# Substitutions at the interface of a minibinder and a DUF2288 family protein

## The starting design and its site

The starting design was a helical minibinder of 71 residues, modelled against a DUF2288 family protein from Verrucomicrobiaceae. All structures and outcomes described here were computed from predicted complexes, and none was measured.

Target sequence: MSGPDDDKLRYQMLGDDGLTEEERLKKYTGPVSYDYLLGPLRNGVLVVVHEALDLAEVGMAFIRDDRKRVQAWLDEELLVKADEETFEKREGPEAYTAVVVSPFVLVR

Starting binder sequence: SSIEEKLLGPVDEKAVEDNLAFLYSQLNSPEGQKIIDEAHERFEKEGIKDPLVLYMDVLAAVIKARREAAQ

In silico complex, binder last:
């Protein structure tokens, strides 16, 4: 049985600067090109967020480790783990909006 | 985290190393090197040994810089 503290190190490494969860989310949300997503894509940590969801809301759920909410979204295919064979390439330096919640990148 | 347990498979460390090398190649500037150096300093200070976390810290800093430049 894993306690909530087993995985805190990864999230705390991103937030060990005194920021609130909302400030942390904003700090790690922004535009990226496809090329910057190749790493997360190849590592299996890129999650595509359906347009029906609020990206900030999903990001907060990940920060808070809200597993029931995330599982519900996965079950409804509103969150889908991307894979290299089907992930659609878009052109441009700001083609995607990404949120980093280590070790995941959430993208739309 | 329990979300990690649901979504992560085994980490391919070679792929992480290759992705770090690619990310570093995109940051070949004084500003980019500062991002890399700050992430490494934090990584060593906190005693973290997971290179995927390092990759994500560097990527997060890139995203922040791009957002600030777009403002």
């Amino acid at each position: 049985m894993s306690g909530p503290d087993d995985d805190k190190l990864r999230y705390q490494m991103l937030g060990d600067d005194g920021l609130t969860e909302e400030e942390r989310l904003k700090k790690y949300t922004g535009p990226v090109s496809y090329d910057y997503l190749l790493g997360p894509l190849r590592n299996g940590v890129l999650v595509v967020v359906h347009e029906a969801l609020d990206l900030a809301e999903v990001g907060m759920a990940f920060i808070r480790d809200d597993r029931k909410r995330v599982q519900a979204w996965l079950d409804e295919e509103l969150l889908v783990k991307a894979d290299e064979e089907t992930f659609e390439k878009r052109e441009g330096p700001e083609a995607y909006t990404a949120v980093v919640v280590s070790p995941f990148v959430l993208v739309r | 985290s329990s979300i990690e347990e649901k979504l992560l498979g085994p980490v391919d460390e070679k792929a992480v190393e290759d992705n770090l090398a690619f990310l570093y190649s995109q940051l070949n500037s004084p500003e980019g090197q500062k991002i890399i150096d700050e992430a490494h300093e934090r990584f060593e200070k906190e005693g973290i040994k997971d290179p995927l976390v390092l990759y994500m810290d560097v990527l997060a800093a890139v995203i922040k810089a791009r957002r600030e430049a777009a403002q």

Binder helix 1 placed Ile3 and Leu7 on a hydrophobic patch formed by target Phe62, Val70, Leu74 and Phe104, while its Ser2 hydrogen-bonded to target Asp65. Helix 2 lay beside target Tyr36 and Gly39. Helix 4 ran from target Asn43 across Pro103, Val100 and Val32, and ended with binder Arg67 hydrogen-bonded to the target backbone.

Each step altered the best design so far, called the parent. Its substitutions were carried forward only if the variant improved on that parent.

## Around target Tyr36

In step 1, Q26N/Y55F left predicted affinity about the same. In helix 2, binder Asn26 kept the glutamine's contact with target Tyr36 and added a backbone hydrogen bond to it. In helix 4, binder Phe55 stayed against target Pro40 but left Gly39, suggesting that the tyrosine hydroxyl was dispensable.

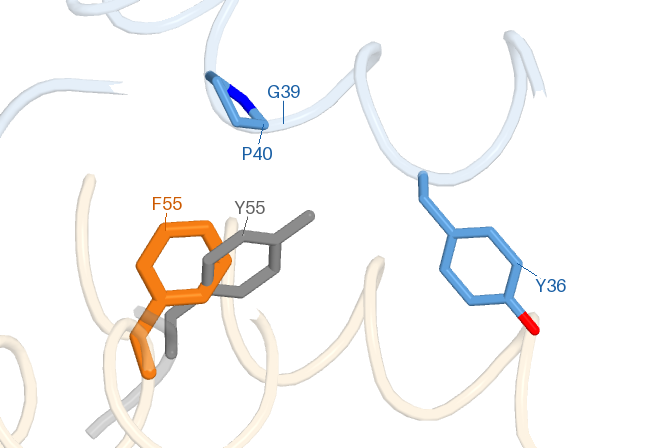
Y55F beside target Tyr36, Gly39 and Pro40, with the old side chain in gray, the new one in orange and target residues in blue. Dashes in these pictures mark polar contacts in a single prediction; the text follows the consensus of the predictions, so the two can differ.

Step 2, E5M/R66A, made the design far less likely to bind, by the model, and it could no longer be placed reliably. Binder Glu5 in helix 1 had only grazed target Ser2, as binder Arg66 in helix 4 had grazed target Pro31, Val32, Pro93 and Glu94. Such light contacts did not explain the loss.

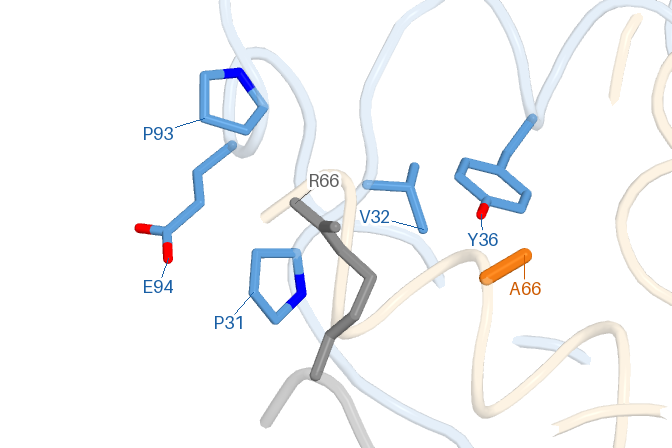
R66A, overlaid on the parent's pose, near target Pro31, Val32, Tyr36, Pro93 and Glu94.

## Helix 1 and the hydrophobic patch

K6F, in step 3, gave a large predicted gain and entered the parent. Binder Lys6 had hydrogen-bonded to target Gln71, whereas the phenylalanine lay against target Arg67, Gln71 and Leu74. The ring probably extended the hydrophobic face of helix 1, covering the leucine and the aliphatic stems of the polar side chains. Elsewhere, binder Arg66 gained contact with target Val32 and Tyr36.

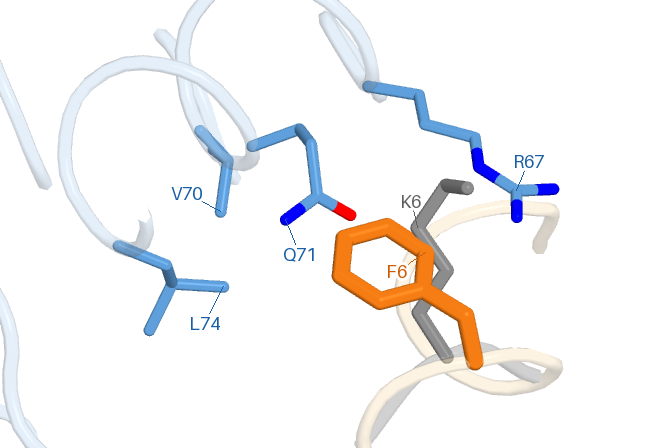
K6F with target Arg67, Val70, Gln71 and Leu74.

With L7Y/R42H/I63G in step 4, predicted affinity decreased sharply and no reliable pose emerged. Binder Leu7 had fitted among target Phe62, Leu74, Lys81 and Phe104, where tyrosine may have been too large or polar. Glycine removed the binder Ile63 side chain from the surface around target Val32 and Ala98, and could also have destabilized helix 4. Binder Arg42 had only brushed target Met13. The individual effects were not separated.

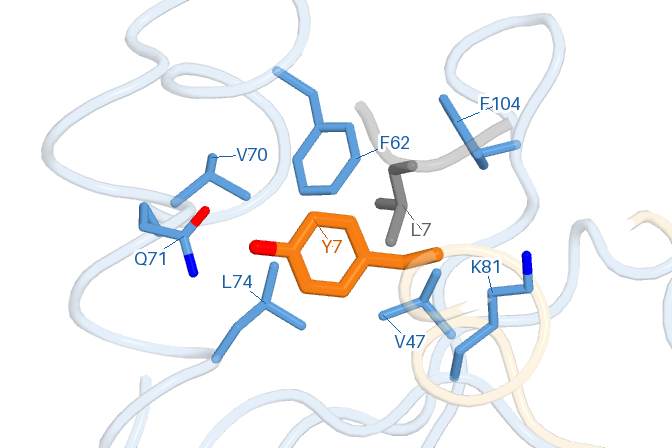
L7Y, overlaid on the parent's pose, among target Val47, Phe62, Leu74, Lys81 and Phe104.

The step 5 variant, I3V/E4K/V62L, was predicted to bind much worse. The shorter binder Val3 no longer reached target Phe62 or Asp66, and neighboring binder Ser2 lost its hydrogen bonds to target Asp65. Reversing the charge of binder Glu4 removed a salt bridge with target Arg10, while binder Leu62 retained contact with target Tyr36. The pattern suggested a loosened start to helix 1.

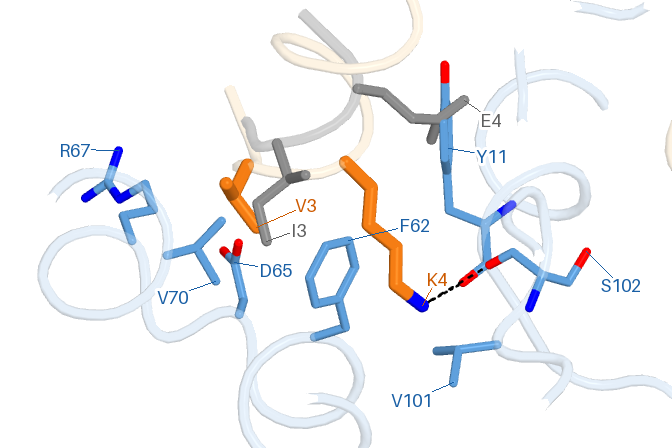
I3V/E4K with target Tyr11, Phe62, Asp65, Arg67 and Val70.

## Along helix 4

Step 6 introduced A70D, and predicted affinity fell steeply. Binder Ala70 had sat just within reach of target Glu94, so the aspartate put a negative charge next to another. Repulsion was the likely cause, and binder Arg66 also lost its packing against target Pro31.

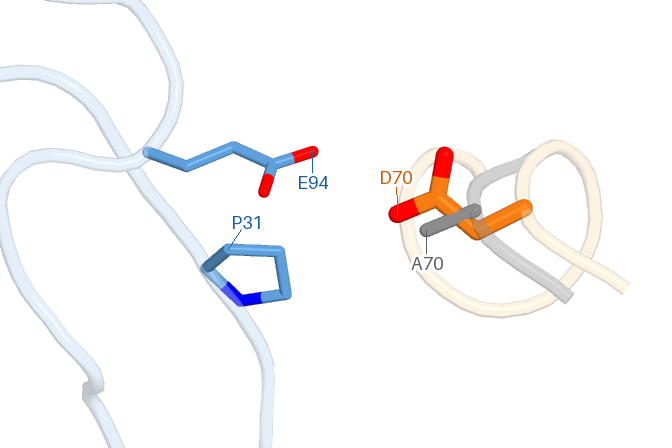
A70D near target Pro31 and Glu94.

Y55S/M56A/R66H, in step 7, increased predicted affinity, and all three substitutions were carried forward. Binder Ser55 gave up the contact with target Pro40, and binder Ala56 kept target Ser102 and Pro103 but lost Val45, Val100 and Val105. Binder His66 preserved the hydrogen bond to the backbone of target Pro31 and the packing against Pro31 and Tyr36, while releasing Val32 and Pro93. The smaller side chains may have let the helices settle differently, since binder Phe22 now met target Tyr36 and binder Leu52 met target Asn43. No single substitution could be credited.

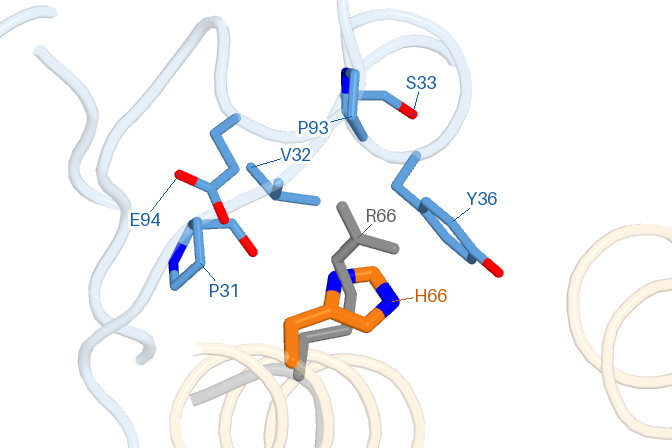
R66H with target Pro31, Val32, Ser33, Tyr36, Pro93 and Glu94.

## Helices 2 and 3 at the rim

In step 8, V16G produced a large predicted loss and left the binder's placement uncertain. Binder Val16 had made only glancing contact with target Asn43, too little to account for this. Glycine favors flexible backbones and may have destabilized helix 2.

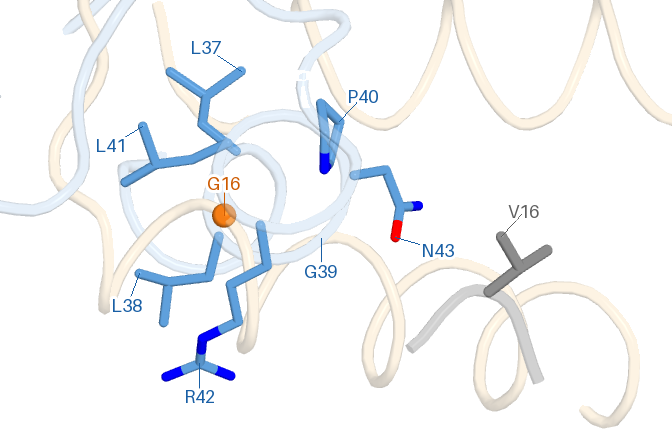
V16G, overlaid on the parent's pose, beside target Leu37 through Asn43.

F43L/E46A, in step 9, made the design more likely to bind, by the model, and this variant became the parent. Neither helix 3 position held a stable contact with the target before or after, so the interface did not explain the gain. A change in the binder's own packing or helix stability was one possibility.

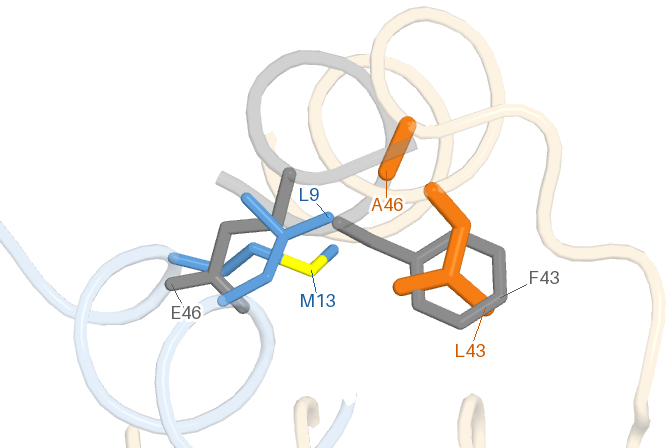
F43L/E46A with target Leu9 and Met13.

## Around target Pro103

After E4Q/R42Q in step 10, predicted affinity decreased greatly. Binder Gln4 kept the glutamate's contacts with target Pro103 and Phe104 and added a hydrogen bond to target Arg10. Binder Gln42 reached target Leu14, whereas the arginine had lacked a lasting partner. These added contacts offered no explanation for the loss.

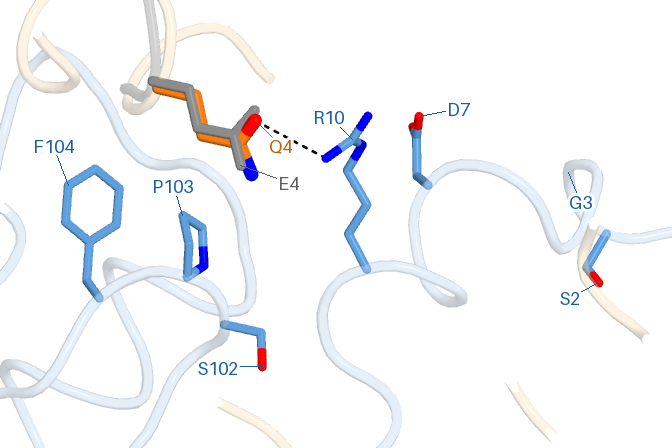
E4Q with target Asp7, Arg10, Ser102, Pro103 and Phe104.

Step 11, the reversion A56M, brought no appreciable predicted change, and the parent kept alanine. Methionine retained target Pro103 and exchanged Ser102 for Val100 and Val105, but binder Leu59 lost its own contact with target Val105. The two binder side chains may have covered overlapping surface, leaving little to gain from the longer one.

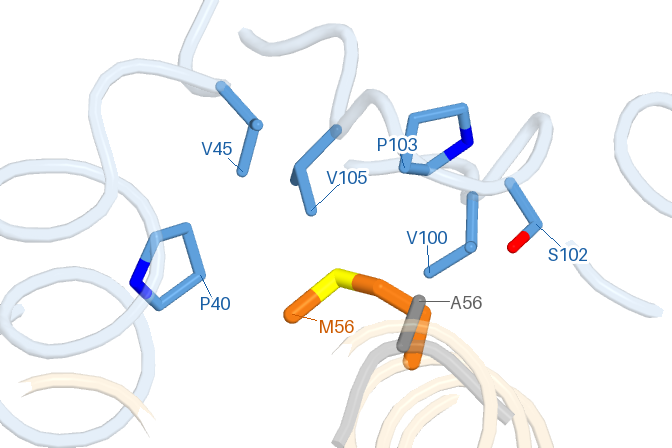
A56M among target Pro40, Val45, Val100, Ser102, Pro103 and Val105.

## The contact faces of helices 1 and 4

With I3V/R42L/I48R, the step 12 design was predicted to bind far worse. Binder Val3 kept the isoleucine's partners except target Asp66. Binder positions 42 and 48, previously without stable contacts, now skimmed target Gln12 and Asp6, respectively. These small changes did not account for the size of the loss.

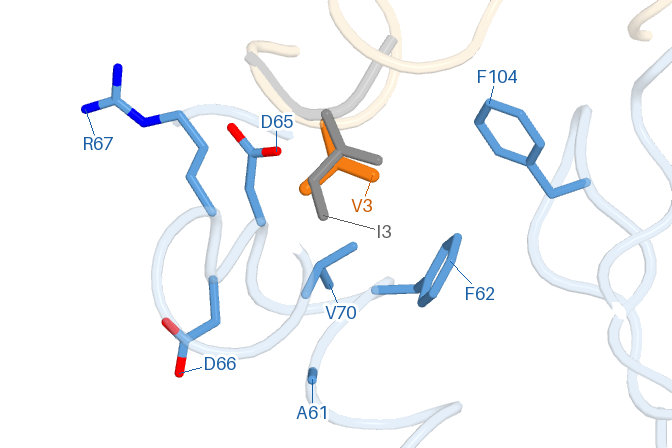
I3V with target Ala61, Phe62, Asp65, Asp66, Arg67, Val70 and Phe104.

In step 13, S2V/I3D/N19T caused a large predicted loss, with no dependable pose. Valine lacked the hydroxyl with which binder Ser2 could bond to target Asp65. Replacing binder Ile3 with aspartate put a charge where isoleucine had covered target Phe62 and Val70, close to the acidic Asp65 and Asp66. Either was a plausible cause, although an effect at binder Asn19, which had rested on target Gly39, was not excluded.

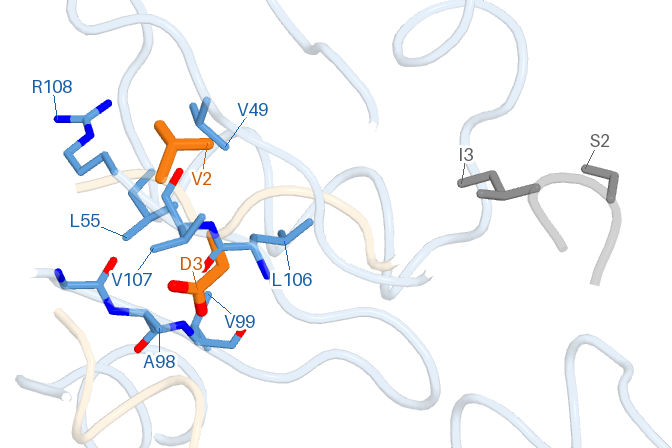
S2V/I3D, overlaid on the parent's pose, with target Val49, Leu55, Ala98, Val99, Leu106 and Val107.

L7D, in step 14, strongly decreased predicted affinity. Binder Leu7 had nestled against target Phe62, Leu74, Lys81 and Phe104, with a backbone hydrogen bond to Lys81, and the aspartate held none of these. The binder shifted, and its Ile3 left target Phe62. The cost of burying a carboxylate in this nonpolar patch probably displaced helix 1.

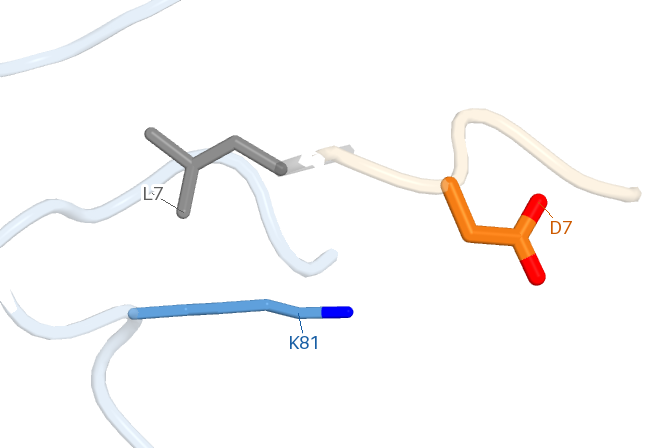
L7D near target Lys81, with the parent overlaid on the variant's pose.

Step 15 combined L52F/L59E, and the model found binding far less likely, settling on no clear arrangement. Binder Leu59 had lain against target Tyr36, Val100 and Val105, a hydrophobic setting presumably ill suited to glutamate. Binder Leu52 had touched target Asn43 and Pro103, where a bulkier ring might also have interfered.

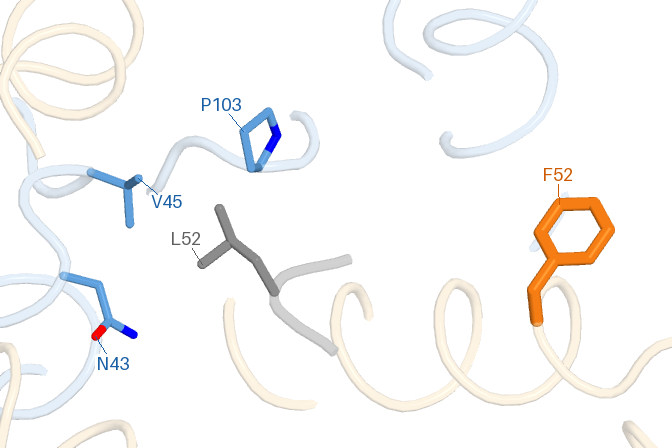
L52F, overlaid on the parent's pose, near target Asn43, Val45 and Pro103.

In step 16, I3V alone left predicted affinity essentially unchanged and was not retained. Valine lost target Asp66 but kept Phe62, Asp65, Arg67 and Val70, along with the backbone hydrogen bond to Asp65. A smaller branched side chain therefore seemed sufficient. This implicated R42L/I48R in step 12 and, less directly because the parent differed, E4K/V62L in step 5.

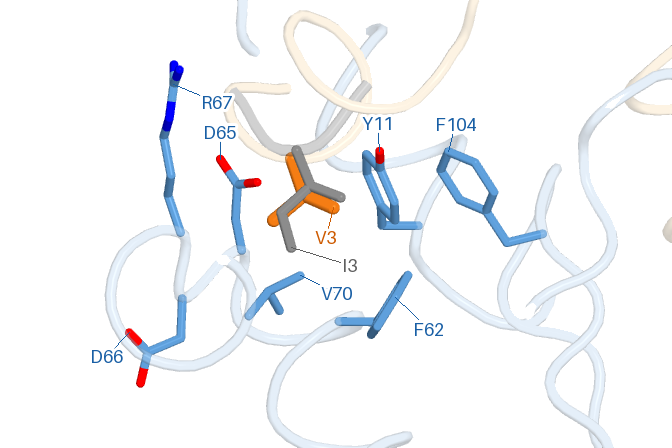
I3V among target Tyr11, Phe62, Asp65, Asp66, Arg67, Val70 and Phe104.

S1T/R67T, in step 17, resulted in a large predicted loss. Binder Thr1 lost the serine's hydrogen bond to target Asp65. Binder Thr67 still bonded to the backbone of target Thr29, but lacked the arginine's bond to the backbone of target Lys26 and its packing against Lys26 and Lys27. Both ends of the binder thus lost contacts, and either could have contributed.

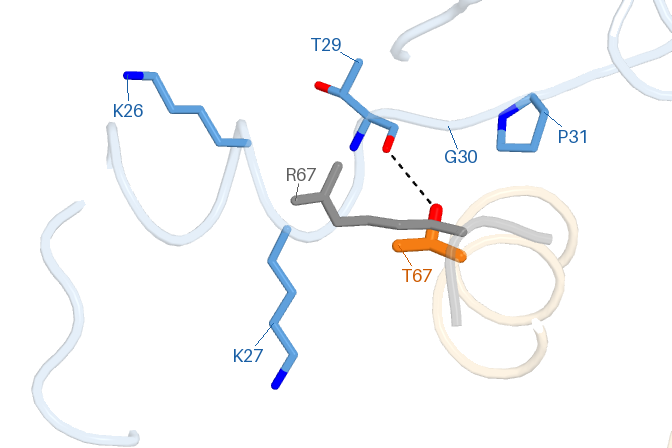
R67T with target Lys26, Lys27, Thr29, Gly30 and Pro31.

## The interface as a whole

The best design came from step 9. It carried K6F/F43L/E46A/Y55S/M56A/R66H and was predicted to bind far better than the starting design, with a confidently modelled interface.

Final binder sequence: SSIEEFLLGPVDEKAVEDNLAFLYSQLNSPEGQKIIDEAHERLEKAGIKDPLVLSADVLAAVIKAHREAAQ

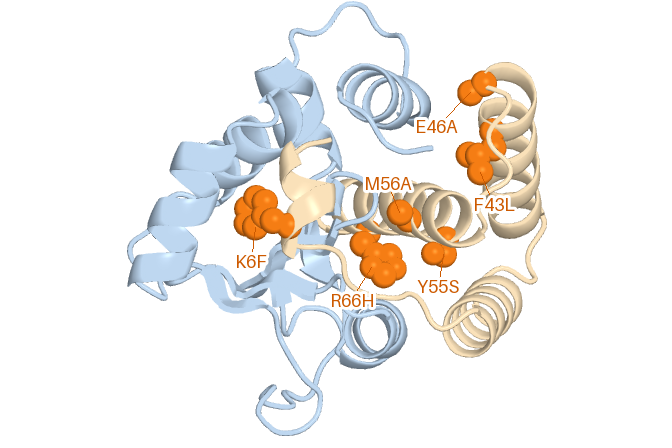
The whole final complex, with the target in pale blue, the binder in pale orange and side chains that differ from the start as orange spheres.

The predictions favored a hydrophobic helix 1 face against target Phe62, Val70, Leu74 and Phe104: isoleucine or valine at binder position 3, leucine at 7, and phenylalanine at 6, the only substitution shown to help on its own. The serines at binder positions 1 and 2 supplied hydrogen bonds to target Asp65.

On helix 4, the favored design kept nonpolar Leu52, Leu59 and Ile63, with His66 and a long Arg67 bonding to the target backbone. Binder position 56 accepted alanine or methionine, and position 55 did not need a ring. Binder Phe22, Leu23 and Gln26 covered target Tyr36 from helix 2.

The predictions disfavored aspartate at binder position 7 or beside target Glu94, and glycine at binder position 16. Combined substitutions also argued, less conclusively, against acidic residues at binder positions 3 and 59, glycine at 63, and replacing binder Glu4 or Arg42.